Q: The target is a DUF861 domain-containing protein from Acidithiobacillus: MTMEYISGAQRATLQSMGLPNDNGFMKDFLGSNDKSTPLTCGFFRMEKGDPLTYKYGFDEMKLVVEGEVIVTDESGQSRKGIPGDIFYFSSGSEITFSSASCATIFYCALREMISSV

The starting minibinder is: NMSRAELEAEYKRVYARWAALYDKLVENYGIGGGPASDPEFMRIYKARMKAVKRLKELRRLLAQ

Here is the predicted structure of the unmutated complex.
Amino acid sequence: MTMEYISGAQRATLQSMGLPNDNGFMKDFLGSNDKSTPLTCGFFRMEKGDPLTYKYGFDEMKLVVEGEVIVTDESGQSRKGIPGDIFYFSSGSEITFSSASCATIFYCALREMISSV
Amino acid sequence: NMSRAELEAEYKRVYARWAALYDKLVENYGIGGGPASDPEFMRIYKARMKAVKRLKELRRLLAQ
Repeated sequence: MTMEYISGAQRATLQSMGLPNDNGFMKDFLGSNDKSTPLTCGFFRMEKGDPLTYKYGFDEMKLVVEGEVIVTDESGQSRKGIPGDIFYFSSGSEITFSSASCATIFYCALREMISSV
Repeated sequence: NMSRAELEAEYKRVYARWAALYDKLVENYGIGGGPASDPEFMRIYKARMKAVKRLKELRRLLAQ
């Protein structure tokens, strides 16, 4: 069994999420390929623009690796994430993301990989 | 050759189109994308990206 490796994944070109301001990008990079215990990681890039609200259908951790992100949960709690900060989102959570500048964020989620186009 | 009023009307129309496509994709496949091997996903995804490109151009023209 060999490890999987992707050089420079943080700096790789990410796929547009199709937001109207085109300010959100993401790409799955590696996954377990195990439908019973799916694990997927990737990078999310958010630039200045309209907030993104997302309802999670899976558990996910996010680690801020560059820039700054504002994360607001459905209770109205807001946190500013900076490099080194970790967020955990459980399935069923509704979360709003924004940035006053930009952010690059590693994520690890309990879901199968989604093919990029 | 479009007037500002015509550009604003086009923007509203394209935005409404974008919103319908976005809702359909998120409902059926999720926010991050879908399988490239699924022709229905690819059709809707491509249509949404066309709308995004048009919105970007319209914002540029309206900013002049």

A: Every structure and outcome here is a computer prediction, with nothing measured in a laboratory.

Q: What happens when the binder takes A36N and L55F?

A: Predicted affinity is higher, and this variant becomes the parent. In the binder's loop, Ala36 only grazes the target, whereas the amide-bearing Asn36 hydrogen-bonds to the backbone of target Ser116. On helix 2, Phe55 rests against target Pro20, as the leucine did. Binder Lys56 also gains a salt bridge to target Asp22. The mutations arrive together, so neither can take the credit.

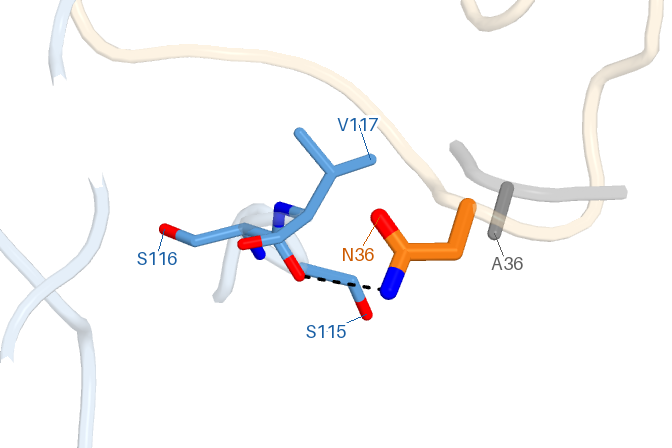
A36N beside target Ser115, Ser116 and Val117, with the old side chain gray, the new one orange and target residues blue. Dashes in these pictures mark polar contacts in a single prediction; the text counts only contacts that most of the models share.

Q: How about F41Y with V52S, both on helix 2?

A: The predicted loss is large, and the binder has no reliable placement. In the parent, Phe41 touches target Val117, and Val52 sits against target Gly18 and Asp22. Each mutation brings a hydroxyl to a nonpolar side chain's contact, which may be costly, though either could be responsible.

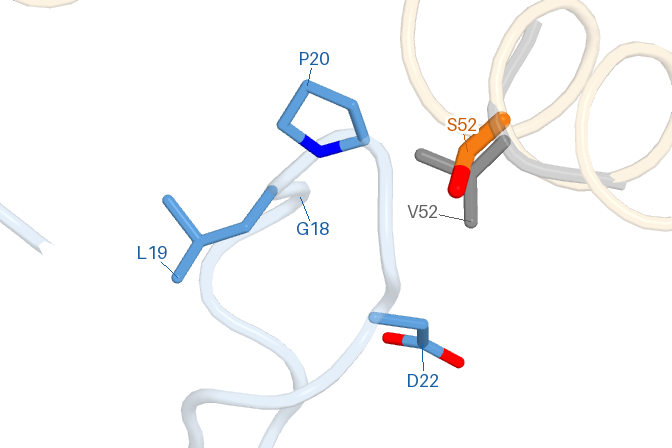
V52S near target Gly18, Pro20 and Asp22, with the variant laid onto the parent's pose.

Q: What does I31Q do on its own?

A: It is predicted to improve binding and is carried forward. Ile31, on helix 1, leans on target Tyr54. Gln31 keeps that contact and adds hydrogen bonds to the backbone of target Thr53 and Lys55. An amide suits a strand's exposed backbone in a way a hydrocarbon cannot, which plausibly explains the gain.

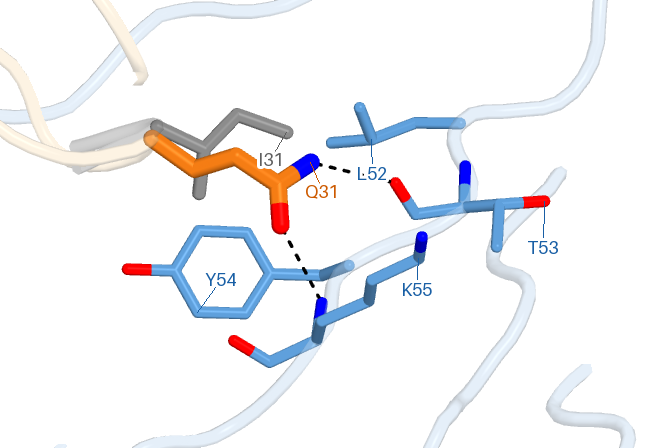
I31Q alongside target Thr53, Tyr54 and Lys55.

Q: And V26R together with G33L?

A: Predicted affinity is about the same, so the parent stays. On helix 1, Arg26 brushes target Tyr54 and Lys55, where valine made no lasting contact. In the loop, Gly33 only skims target Ile114, while Leu33 settles against target Met17 and Met26. However, binder Gln31 trades its strand contacts for target Phe58, so gains and losses may cancel.

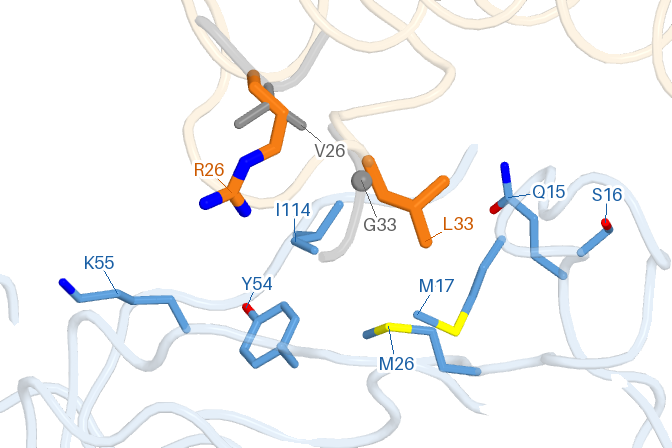
G33L and V26R with target Met17, Met26, Tyr54 and Lys55.

Q: What comes of P35K and R48Y?

A: They are predicted to destabilize the complex severely, leaving no dependable pose. The parent's Arg48, on helix 2, hydrogen-bonds to the backbone of target Met17 and Gly18, and a rigid ring may fit poorly there. Pro35 hardly reaches target Ile114, but it may help shape the binder's loop. The two effects cannot be separated.

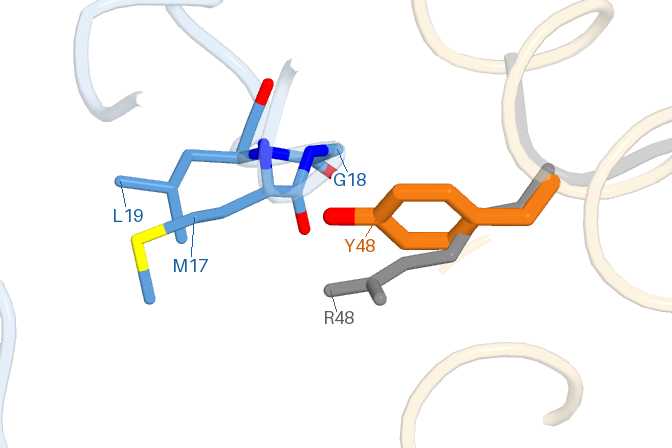
R48Y near target Met17, Gly18 and Leu19, with the variant laid onto the parent's pose.

Q: How do the loop mutations G33I and N36A fare?

A: This is a much poorer predicted binder, and its pose shifts. Ile33 meets target Tyr54 and Ile114. Ala36 touches target Ser115 but cannot make the hydrogen bond that Asn36 forms with target Gln15 in this parent. Binder Gln31 also loses its bonds to the strand, so the added nonpolar contact seems not to repay the lost polar ones.

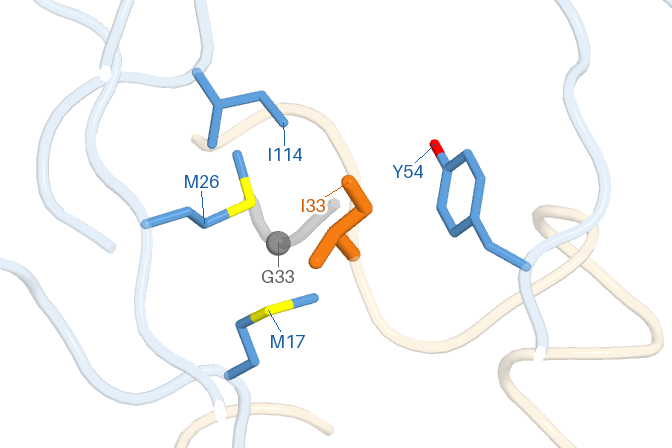
G33I among target Met17, Met26, Tyr54 and Ile114.

Q: What about Y45F and M49L on helix 2?

A: Predicted affinity is far lower, with no trustworthy arrangement of the complex. The parent's Tyr45 lies against target Gln15 and hydrogen-bonds to the backbone of target Ser16, a residue that binder Met49 also touches. Phenylalanine lacks the hydroxyl, and leucine is shorter and branched, so either could upset this patch.

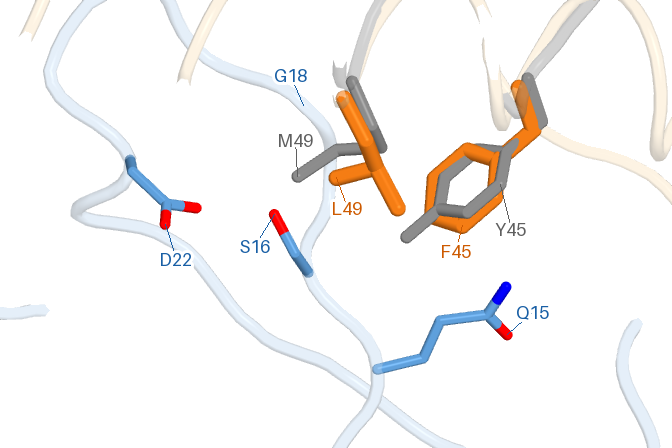
Y45F and M49L near target Gln15 and Ser16, with the variant laid onto the parent's pose.

Q: Suppose G33L is paired with A20V?

A: That gives a predicted gain and a new parent. Leu33 again nestles against target Met17 and Met26, a natural match of nonpolar side chains. Position 20, on helix 1, has no persistent target contact as either residue. Binder Gln31 gives up its strand hydrogen bonds and touches target Ile114. Since G33L made no net difference alongside V26R, the gain cannot be assigned to leucine alone.

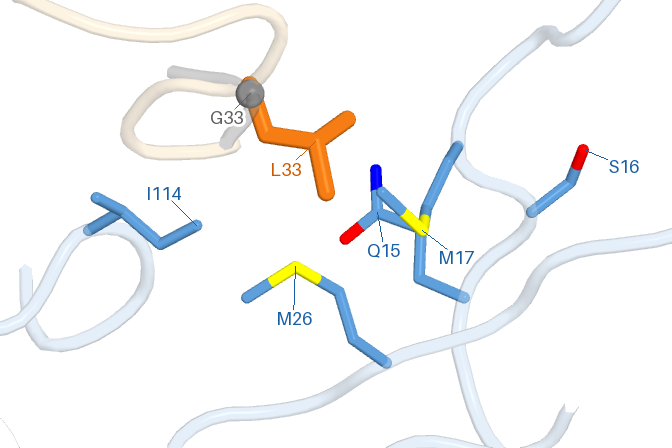
G33L with target Met17, Met26 and Ile114.

Q: What follows from L33A and P35L?

A: Binding is predicted to be greatly impaired. Ala33 touches target Ile114 but no longer reaches the methionines that leucine covered. Leu35, like the proline, stays at the fringe, now by target Ser115. Lost nonpolar contact, a looser binder loop or both could account for it.

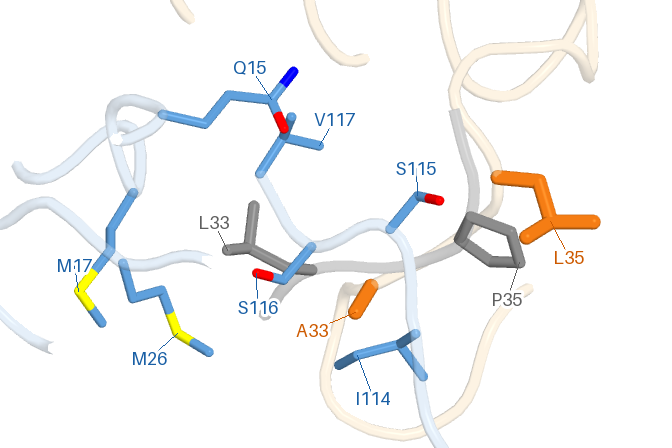
L33A and P35L with target Met17, Met26, Ile114 and Ser115.

Q: How does the combination of Y22F, V26R and R48V do?

A: It is a better predicted binder, in a shifted pose, and becomes the parent. On helix 1, Tyr22 only grazed target Tyr54, but Phe22, without the hydroxyl, tucks against target Gly18, Leu19 and Leu52. Arg26 just reaches target Thr53. Val48 keeps the arginine's contact with target Gly18 but not its hydrogen bond to target Met17.

The backbones of binder Tyr29 and Gly30 now hydrogen-bond to target Tyr54 and Gly57 respectively, while binder Leu33 leaves the methionines. The gain belongs to the set as a whole.

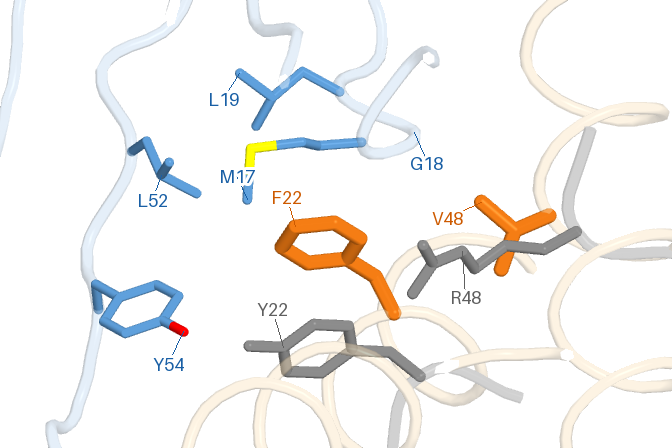
Y22F and R48V with target Met17, Gly18, Leu19, Leu52 and Tyr54.

Q: What is the effect of W18M alone?

A: A large predicted loss, with no convincing pose. Trp18, on helix 1, lies against target Pro20 and hydrogen-bonds to the backbone of target Gly18. Methionine has neither the broad ring nor its NH donor, so the combination probably anchors the binder on this target loop.

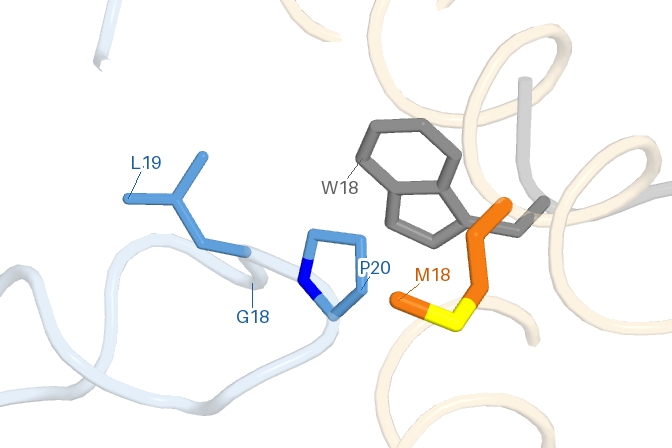
W18M near target Gly18, Leu19 and Pro20, with the variant laid onto the parent's pose.

Q: And N36S with F55I?

A: Predicted affinity is lower. The parent's Asn36 touches target Ser115 and hydrogen-bonds to the backbone of target Ser116, whereas the shorter Ser36 just contacts target Val117. Ile55 still meets target Pro20. Binder Tyr29 also comes away from target Tyr54, so the disturbance spreads beyond the mutated sites.

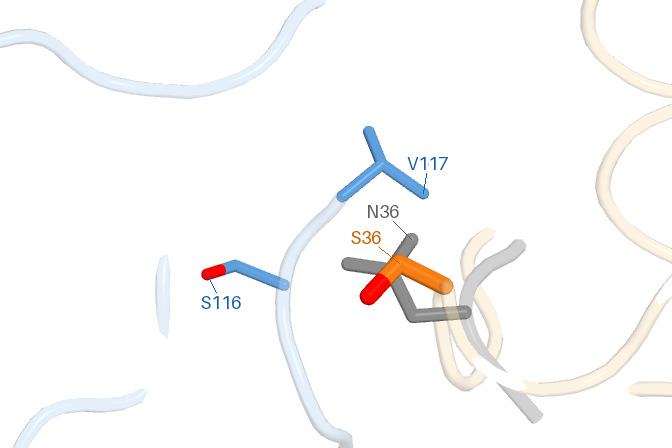
N36S near target Ser116 and Val117, with the parent laid onto the new pose.

Q: What if F55I comes with N36G instead?

A: That pair is also predicted to impair binding. Gly36 has no side chain and only skims target Ser115. Ile55 stays on target Pro20, but binder Arg59 exchanges its hold on target Pro20 and Asn21 for a salt bridge with target Asp50. Both this variant and the previous one remove asparagine and add isoleucine, so the cause remains open.

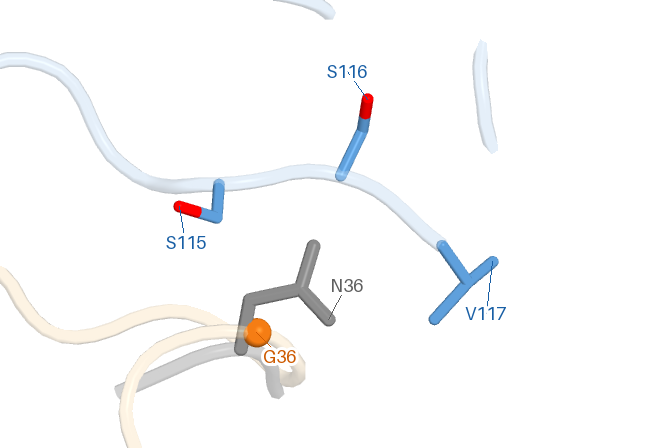
N36G beside target Ser115, Ser116 and Val117.

Q: How does G30Y with N36S turn out?

A: It is a poorer predicted binder. Ser36 keeps the hydrogen bond to target Ser116 this time, though not the contact with target Ser115. Tyr30, at the end of helix 1, meets target Tyr54 and bonds to the backbone of target Lys55. That replaces glycine's backbone bond to target Gly57, and binder Tyr29 loses target Tyr54. A bulky side chain may obstruct the close approach of the backbones.

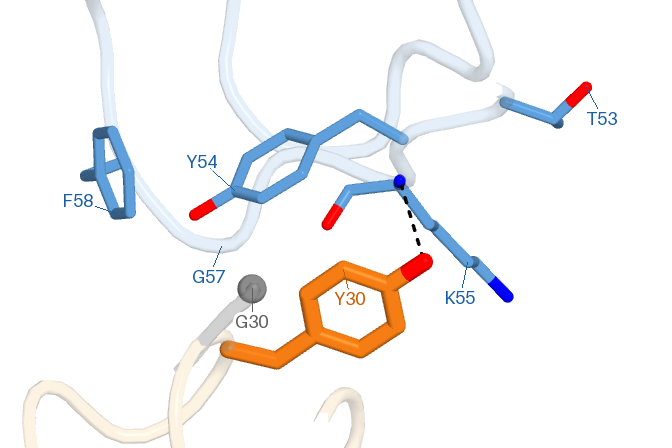
G30Y with target Tyr54, Lys55 and Gly57.

Q: What about F22Y, G30M and G32I?

A: Together they are predicted to destabilize the complex markedly. Tyr22 keeps target Gly18 and Leu19 but loses target Leu52. Met30 gives up the bond to target Gly57 and scarcely reaches target Ile114. In the loop, Ile32 loses even glycine's faint contacts. The added hydroxyl or the loss of either flexible glycine could be at fault.

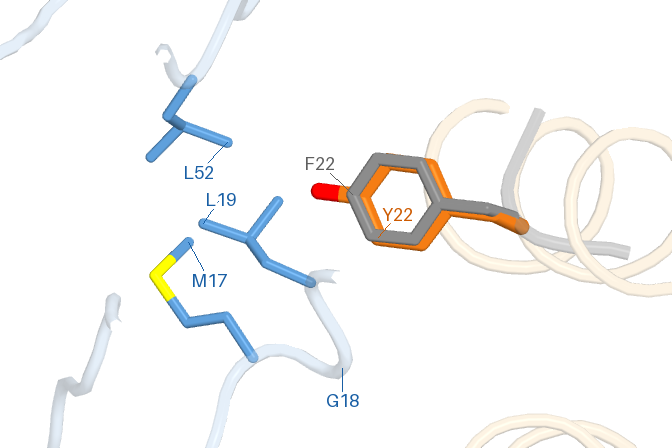
F22Y among target Gly18, Leu19 and Leu52.

Q: What does F55L do by itself?

A: Predicted affinity is essentially unchanged, and the parent keeps Phe55. Leucine covers target Pro20 as phenylalanine does, suggesting that this position needs nonpolar contact but not necessarily a ring.

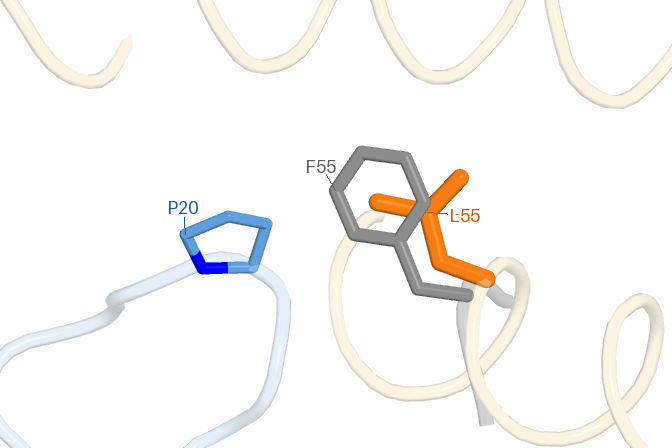
F55L against target Pro20.

Q: And G32V, N36G and Y45F together?

A: They bring a steep predicted loss. Val32 gains contact with target Phe58, but Gly36 lets go of the target. Phe45, unable to make tyrosine's hydrogen bond to target Ser16, only brushes that residue and target Gln15. Binder Phe22 and Tyr29 lose contacts too. This fits a role for the polar groups at 36 and 45 without isolating either.

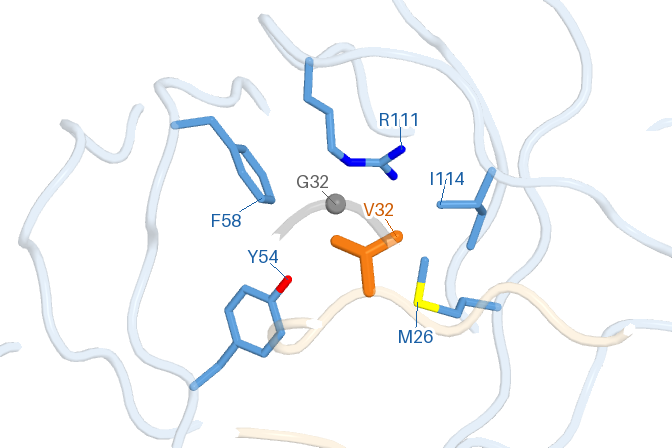
G32V near target Tyr54, Phe58 and Ile114, with the parent laid onto the new pose.

Q: What happens with K12A and F41I?

A: They are predicted to stabilize the complex, and both are carried forward. Neither position 12 on helix 1 nor position 41 on helix 2 has a sustained target contact in this parent or in the variant. Binder Tyr29 picks up target Met17, but the contacts do not really explain the gain.

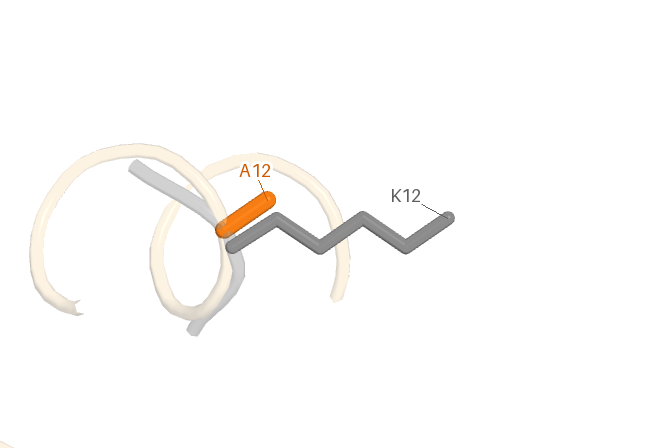
K12A, with no target residue close enough to be drawn.

Q: How does F22L fare?

A: Predicted affinity is much lower. Phe22 fits against target Gly18, Leu19 and Leu52, while Leu22 merely grazes target Met17 and Gly18. Binder Arg26 and Tyr29 also lose their hydrogen bonds to target Thr53 and Tyr54. Leucine is probably too small to fill this spot and keep helix 1 seated.

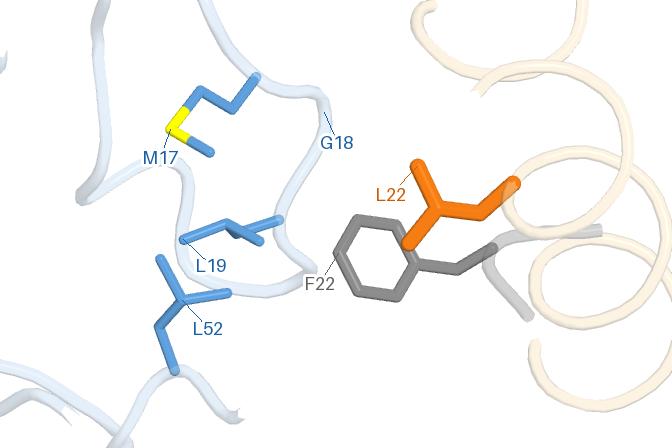
F22L among target Met17, Gly18, Leu19 and Leu52.

Q: Which design is best overall?

A: The variant that adds K12A and F41I, which also carries A20V, Y22F, V26R, I31Q, G33L, A36N, R48V and L55F. It is a far better predicted binder than the starting design, with a confidently modelled interface.

Its sequence is: NMSRAELEAEYARVYARWAVLFDKLRENYGQGLGPNSDPEIMRIYKAVMKAVKRFKELRRLLAQ

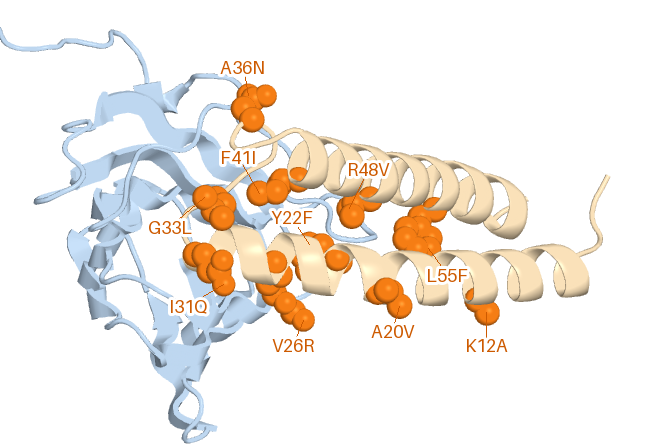
The whole final complex, with the target pale blue, the binder pale orange and the side chains that differ from the start as orange spheres.

Q: So what does this target want from a binder?

A: The predictions favor a close fit around the target loop from Gln15 to Asp22. The clearest requirements are the binder's Trp18, which offers a ring to target Pro20 and a hydrogen bond to target Gly18, and Phe22, which bridges that loop and target Leu52. Swapping them for methionine and leucine respectively brings large predicted losses.

On helix 2, the favored design has Tyr45 and Met49 by target Ser16, valines at 48 and 52 over target Gly18, and phenylalanine at 55 on target Pro20, where leucine does about as well. Binder Lys56 pairs with target Asp22, and binder Arg59 hydrogen-bonds to target Pro20 and Asn21.

On either flank, the predictions favor hydrogen bonds involving backbone: binder Arg26, Tyr29 and Gly30 along target Thr53 to Gly57, and binder Asn36 at target Ser115 and Ser116. They lean against enlarging the binder's Gly30 or Gly32, replacing Pro35, shortening Asn36, removing the hydroxyl of Tyr45 or putting serine at 52. Those cautions are less certain, because each comes from variants with several mutations.